The target is hemerythrin from Gammaproteobacteria.

Target sequence: MPLITWSKDLSVGIESIDQQHKELISIINTLNDAMSLEDPRDIFRKSFTDLTQYTKKHFAYEEELFEKYGYQENIEHKRQHDELIVQLNELKDKFDHYQMDMTEQVMQFLKDWLTYHIQKSDKDYSQFLISCGAK

Starting binder sequence: SLEEDEKMRKLTDMILDILGRGSEKGGLRKLKKSGKDDEEIKESLDEYAEDSKDTFNDFREAWKKEDLDGMEEELEEMRDLYEDYEEILKEIKQ

Co-folded model of the target and the binder:
């Protein structure tokens, strides 16, 4: 069973954003699946790099939508994105410098980290963006 | 708030740093390199692993609730556990 299974409870009602959330889920599941491999470090490194790069692209996409449609809380939401990126970068830095083993606890944190973002997005902006016609 | 979000991030970084420095797997590697076959040390590492796992799970629940006091409490508990881990490492080197 994958660490994170997509369900409609995770949907924010905007297909373009839902697809990007599914990609983030796929990357985290790849990290989790690699824990069972004999020599997983190359896959961990690549998947962690993919996660950080895709998260930056994803947050930039949301922020472009906020600007396009004039979301009033865009400054506060961008601040929340910036904090999540710093947190993820600090975790990756610990991994890259051998200061952290990839463990079940780290994977549970990554699951919580992503689902926290999705939950915030649903409450903070999805009703507004849907009303504006964002797809 | 900005201040609360920044504190949540800092507390998370601190507890993940401890988890990264003090793992059962890391301790078992050091024990194997020492050449000792010490069942009492293995048992101590297992107890640390179970206690740190429980403490981190409580931290995660506080994090989900944005409960800063709960997060601080569990971080302090993890620091106490890490002192136990450091004593285990000293026993391995002896």
């Amino acid at each position: 069973m994958p660490l994170i299974t997509w369900s409609k409870d995770l949907s924010v009602g905007i297909e373009s954003i839902d697809q990007q959330h599914k990609e983030l889920i796929s990357i985290i599941n790849t990290l989790n699946d690699a824990m069972s491999l004999e020599d997983p470090r190359d896959i961990f490194r690549k998947s962690f790099t993919d996660l950080t790069q895709y998260t930056k692209k994803h947050f930039a996409y949301e922020e472009e939508l906020f600007e396009k449609y004039g979301y009033q809380e865009n400054i506060e939401h961008k601040r929340q994105h910036d904090e999540l990126i710093v947190q993820l970068n600090e975790l990756k830095d610990k991994f890259d410098h051998y200061q952290m083993d990839m463990t079940e606890q780290v994977m549970q944190f990554l699951k919580d980290w992503l689902t926290y973002h999705i939950q915030k997005s649903d409450k903070d902006y999805s009703q507004f963006l849907i009303s504006c016609g964002a797809k | 708030s900005l201040e609360e979000d920044e504190k949540m991030r800092k507390l998370t970084d601190m507890i993940l740093d401890i988890l990264g420095r003090g793992s059962e797997k890391g301790g078992l590697r050091k024990l194997k390199k020492s050449g000792k076959d010490d069942e009492e040390i293995k048992e101590s590492l297992d107890e640390y692993a179970e206690d740190s796992k429980d403490t981190f799970n409580d931290f995660r629940e506080a994090w989900k609730k944005e409960d800063l006091d709960g997060m601080e409490e569990e971080l302090e508990e993890m620091r106490d556990l890490y002192e136990d881990y450091e004593e285990i490492l000293k026993e391995i080197k002896q």

All structures and binding outcomes here are computational predictions, and none has been measured.

The first variant swaps the binder's D to E at position 5 and F to I at position 56. In the starting design, our baseline, D5 forms a salt bridge with target R79 near the like-charged E76, and F56 rests against target Q105 and F109. Following these swaps, the complex shows impaired predicted binding. No reliable pose emerges. Losing aromatic packing on F109 could matter, but the two swaps cannot be separated.

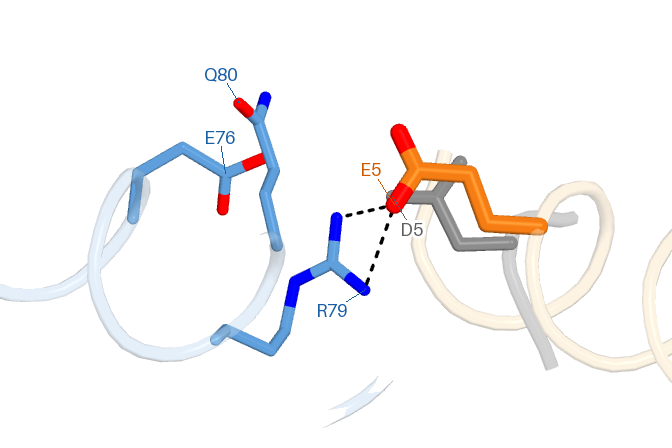
D to E at position 5 near target E76, R79 and Q80, with the old side chain gray, the new one orange and target residues blue. In every panel, a dashed line is a polar contact in that particular model; a bond that most other predictions lack is treated as absent in the text.

Next, D to E at position 5 is paired with D to W at position 13. Binder D13 bridges to target K94 and lies close to the acidic E90. The pair may render the binder less potent than the baseline, the prediction suggests. W13 hydrogen-bonds to target Q87 and packs against Q87 and L91, and binder L16 reaches V106, but E5 only grazes Q80. The added packing perhaps fails to repay the lost salt bridges.

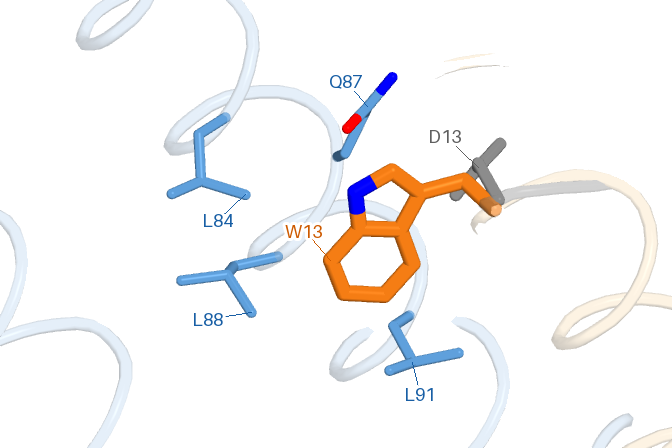
D to W at position 13 near target Q87 and L91, with the old binder laid onto the new pose.

Two binder arginines change together, R to K at positions 29 and 60. R29 pairs with target D101, while R60 bridges to D112 and both packs against and hydrogen-bonds to Q108. The substitutions reduce predicted affinity, and the model finds no convincing pose. Lysine keeps the charge, so arginine's reach and broad hydrogen-bonding group may matter at one or both sites.

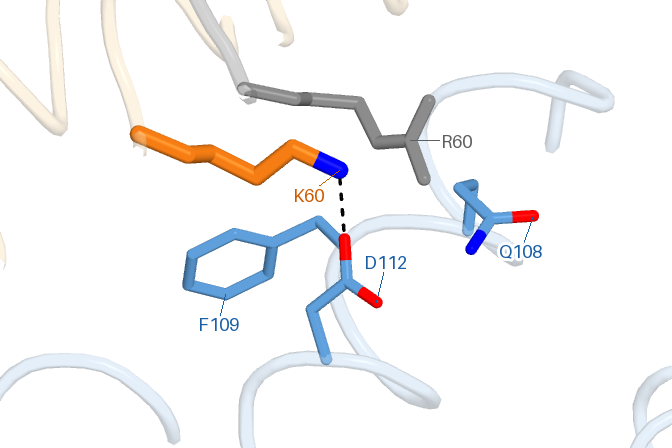
R to K at position 60, beside target Q108, F109 and D112.

D to E at position 5 now comes with E to I at position 66, a binder loop residue that hydrogen-bonds to target Y116 and pairs with K120. Following these swaps, modelled binding is impaired. E5 keeps the aspartate's contacts, and binder L19 and S23 gain packing on target Q105 and D101, but I66 holds no steady contact. The loop's lost polar links are the likelier cost.

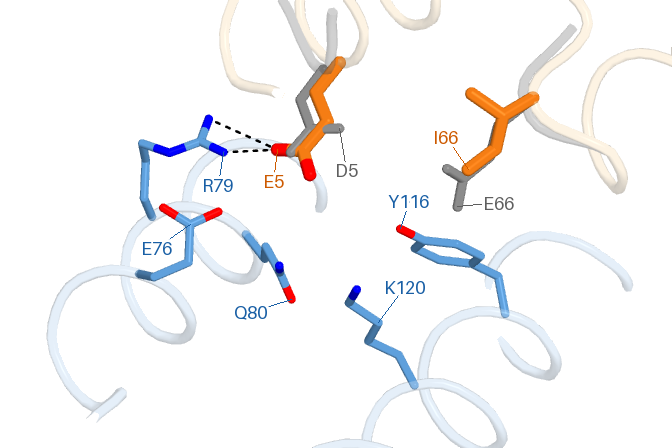
D to E at position 5 and E to I at position 66, with target E76, R79, Q80, Y116 and K120.

Another variant brings in tyrosines: L to Y at position 2, D to Y at position 13 and K to Y at position 53. Binder L2 leans on target R79, D13 pairs with K94, and K53 brushes E104 and Q105. These swaps are expected to leave the binder less potent than the baseline. With no dependable pose, there are no new contacts to explain why.

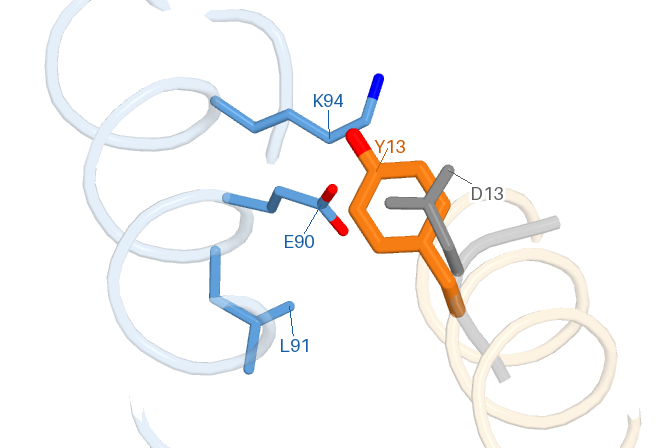
D to Y at position 13, near target E90, L91 and K94.

Now the binder takes E to R at position 4, R to K at position 79 and D to E at position 80. None of the old residues steadily touches the target. The substitutions enhance predicted affinity, and this variant becomes the baseline, with all three carried forward. The new residues make no steady contact either, so the contacts do not explain the gain. An indirect effect on helix stability or surface charge is possible.

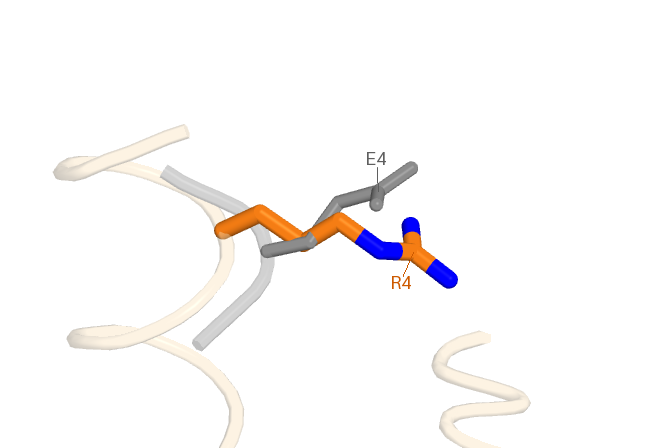
E to R at position 4, with no target residue close enough to be drawn.

The following variant has R to Q at position 29 and R to E at position 60, the binder residues that bridge to target D101 and D112. After these swaps, the complex shows weaker computed binding. Q29 has no stable partner, and E60, though packed against Q108 and D112, sets its negative charge beside that of D112. Lost attraction and new repulsion are plausible causes.

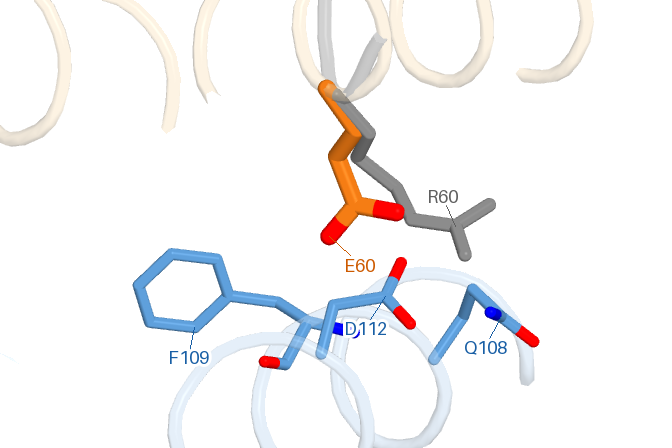
R to E at position 60, facing target Q108, F109 and D112.

In the binder's first helix come E to A at position 6 and D to G at position 13. E6 only skims target E83, while D13 pairs with K94. The swaps may make the binder less potent than the baseline, by prediction. A6 has no steady contact and G13 hardly reaches K94. Glycine removes the salt bridge and may also loosen the helix, outweighing any relief from repulsion by target E90.

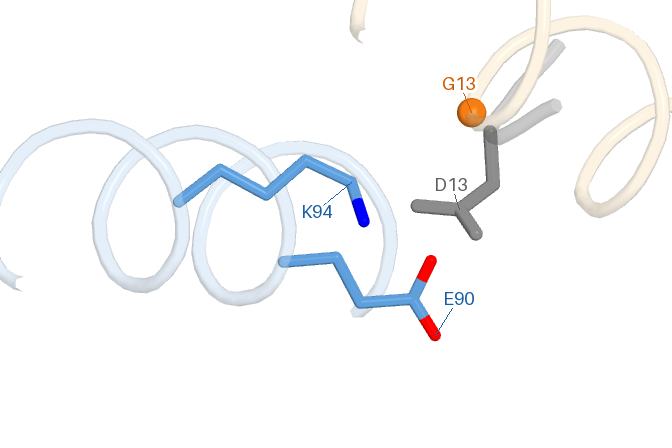
D to G at position 13, near target E90 and K94.

G to K at position 20 is combined with W to Y at position 63. Binder G20 lightly touches the target loop of Q99, M100 and D101, and in the baseline W63 lies across F109, D112, W113 and Y116. The substitutions lower modelled affinity. K20 packs along the loop and bridges to D101. Y63 hydrogen-bonds to Q87 but keeps only F109 of its old packing partners, and binder L16 loses F109. The smaller ring probably gives up more than the lysine adds.

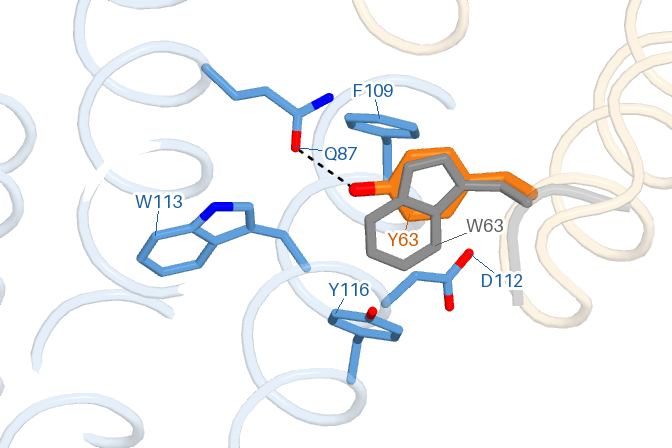
W to Y at position 63, with target Q87, F109, D112, W113 and Y116.

Next come K to R at position 53, K to Q at position 64 and E to W at position 66. Binder K53 brushes target E104 and Q105, K64 rests on D112, and E66 hydrogen-bonds to Y116. Following these swaps, predicted binding is severely impaired, and no trustworthy pose is found. A bulky ring replacing the loop's glutamate may contribute, though no swap can be singled out.

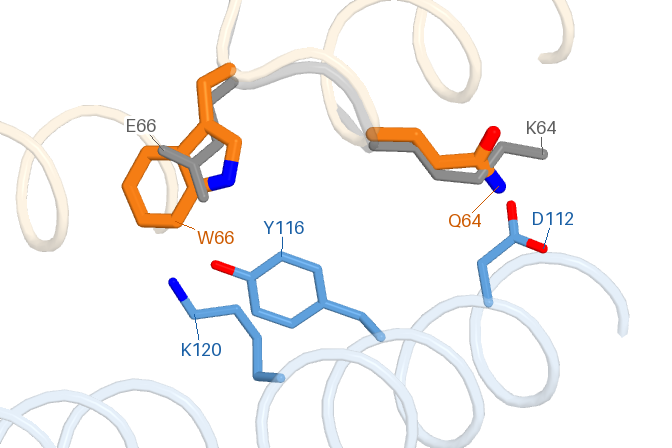
E to W at position 66 and K to Q at position 64 near target D112, Y116 and K120, with the variant laid onto the earlier design's pose.

K to Q at position 64 returns with L to E at position 2 and W to F at position 63. Binder L2 contacts target R79, while W63 and K64 share the patch around D112. The set is expected to render the binder less potent than the baseline. E2 still packs on R79, but F63 has no steady contact and Q64 scarcely meets D112. Binder L19 gains Q105, F56 loses F109, R60 loses its hydrogen bond to Q108, and D13 trades its K94 salt bridge for a backbone hydrogen bond. As with tyrosine, a smaller ring at 63 seems unable to cover the patch.

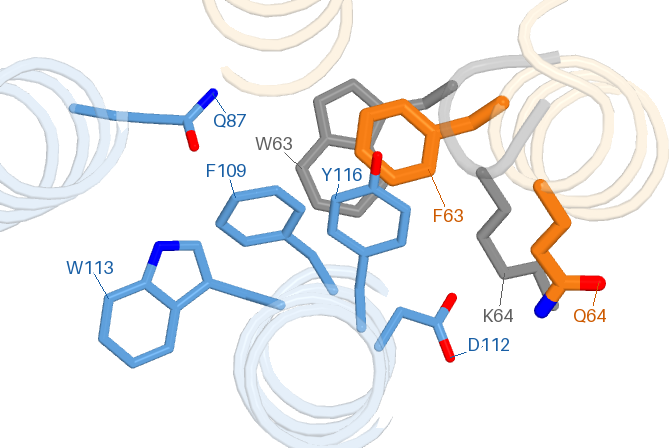
W to F at position 63 and K to Q at position 64, with target F109, D112, W113 and Y116.

Two binder acids become aromatic, D to Y at position 5 and E to F at position 66. D5 packs against and pairs with target R79, and E66 hydrogen-bonds to Y116. The substitutions reduce computed affinity. Y5 packs and hydrogen-bonds with Q80 instead, and F66 lies against Y116. Both rings find partners, but apparently these do not make up for the polar links given up.

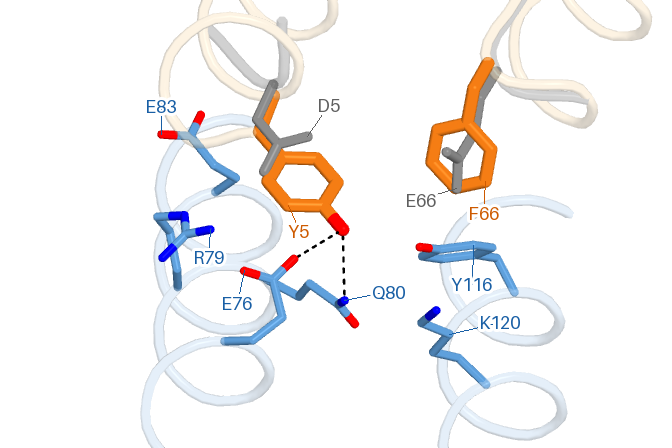
D to Y at position 5 and E to F at position 66, with target R79, Q80, Y116 and K120.

Another variant carries D to E at position 13, G to N at position 26 and K to R at position 53. Binder D13 pairs with target K94, G26 grazes D101, and K53 grazes E104 and Q105. Following these swaps, modelled binding is poorer. N26 and R53 remain marginal, while E13 presses against the like-charged E90 and binder D17 takes over the K94 bridge. The longer acid may bring more repulsion.

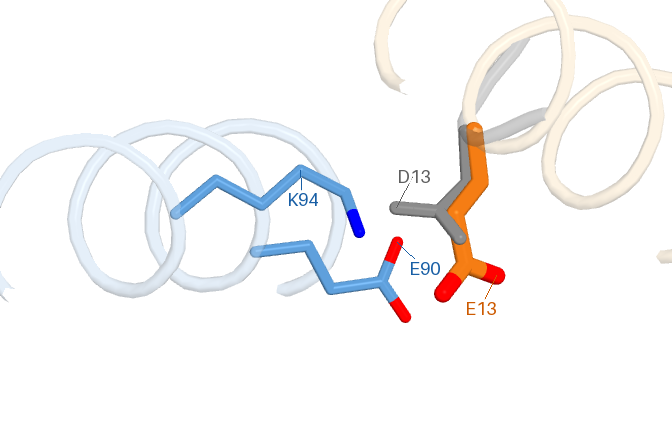
D to E at position 13, beside target E90 and K94.

Now the swaps are G to T at position 20 and D to S at position 38. Binder G20 just reaches the target's Q99 to D101 loop, and D38 has no steady target contact. The pair is predicted to make the binder far more potent than the baseline, and both are carried into a new baseline. T20 hydrogen-bonds to target K94 and packs against K94 and M100, while S38 still has no partner. Binder M8 gains packing on Y116, T12 hydrogen-bonds to Q87, and D5 exchanges its R79 bridge for a hydrogen bond to Q80, though R9 loses packing on V86 and Q87. Threonine's hydroxyl and methyl plausibly suit this mixed polar and greasy site and reseat the helix, but an effect of S38 cannot be excluded.

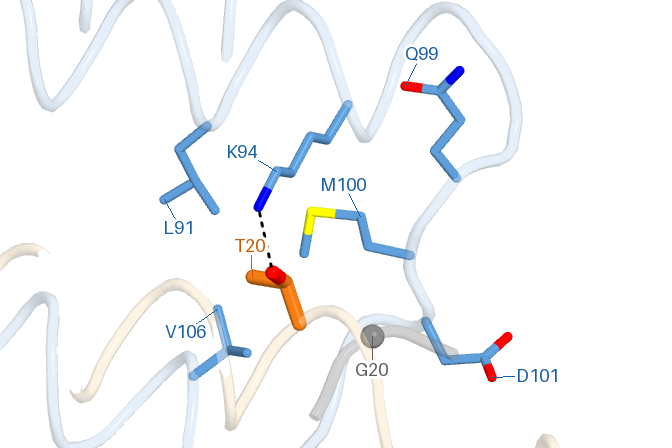
G to T at position 20, among target L91, K94, Q99, M100, D101 and V106.

From here, a variant takes L to I at position 11 and D to S at position 13. Binder L11 has no steady target contact, and D13 now hydrogen-bonds to target Q87. The substitutions sharply reduce predicted affinity. Neither new residue holds a contact, and the pose shifts. Binder D5 loses Q80 and M8 loses Y116, while R4 bridges to target E83 and like charges meet nearby. Losing the Q87 bond may let the helix slip.

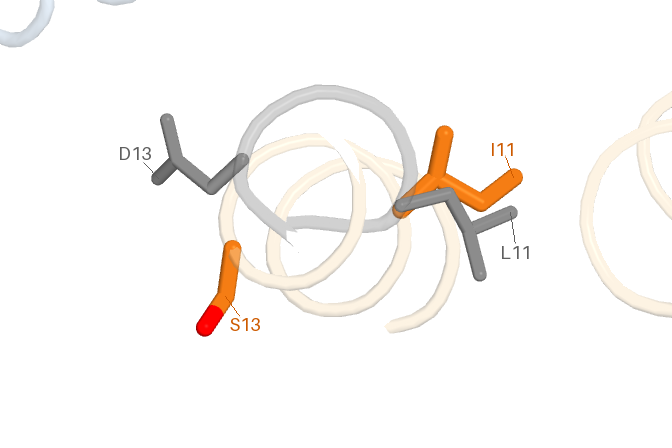
D to S at position 13 and L to I at position 11, with the old binder laid onto the new pose and no target residue close enough to be drawn.

D to L at position 13 comes with D to P at position 17 and K to A at position 25. Binder D13 bonds to target Q87, D17 pairs with K94, and K25 skims D101. Following these swaps, computed binding is greatly impaired. L13 only packs on Q87, and P17 and A25 make glancing contacts. Binder L19 gains F109, but D5 loses Q80 and R9 loses packing on E83. Besides removing a salt bridge, proline probably distorts the helix.

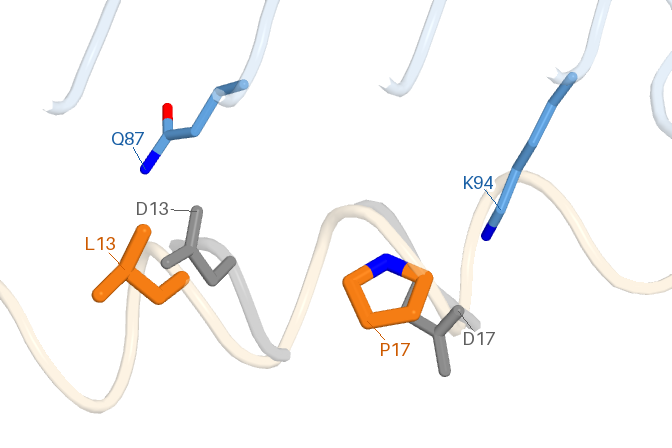
D to L at position 13 and D to P at position 17, with target Q87 and K94.

L to V at position 19 is paired with E to K at position 66. Binder L19 rests on target Q105, and E66 packs against and hydrogen-bonds to Y116. The prediction suggests these swaps may leave the binder much less potent than the baseline. V19 keeps Q105, but K66 hardly touches Y116. Binder D5 and R9 gain bridges to target R79 and E90, and T20 gains a backbone bond to D101, while the D5–Q80, M8–Y116 and T12–Q87 contacts vanish. Lysine may be unwelcome near target K120, and valine is also a poorer helix former.

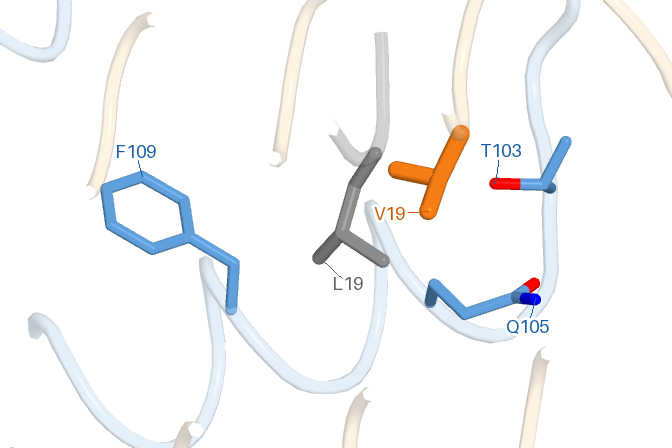
L to V at position 19, near target T103, Q105 and F109.

The best design overall carries E to R at position 4, G to T at 20, D to S at 38, R to K at 79 and D to E at 80. It is predicted to bind far better than the start, with a confidently modelled interface.

Final binder sequence: SLERDEKMRKLTDMILDILTRGSEKGGLRKLKKSGKDSEEIKESLDEYAEDSKDTFNDFREAWKKEDLDGMEEELEEMKELYEDYEEILKEIKQ

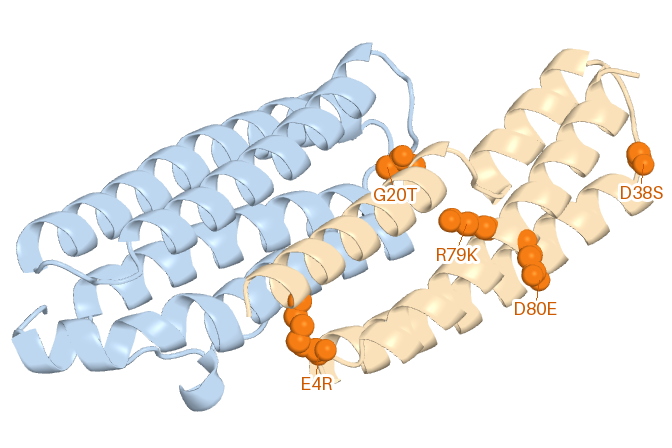
The whole final complex, with the target pale blue, the binder pale orange and side chains that differ from the start as orange spheres.

The predictions favor a nonpolar core around target F109, supplied by binder T12, I15, L16, F56 and W63. Tryptophan at 63 also spans D112, W113 and Y116, and M8 adds packing on Y116. Around this core they favor well-matched polar partners: aspartates at binder positions 5, 13 and 17 for target Q80, Q87 and K94, arginines at 9, 29 and 60 for E83, D101 and D112, and glutamate at 66 for Y116. At position 20 they favor threonine, which can both hydrogen-bond and pack at K94 and M100.

They disfavor smaller rings at 63, an acid facing D112, proline or glycine in place of the first helix's aspartates, and every replacement tried at 5, 13 and 66. Because all swaps came in groups, these preferences remain inferences about individual positions.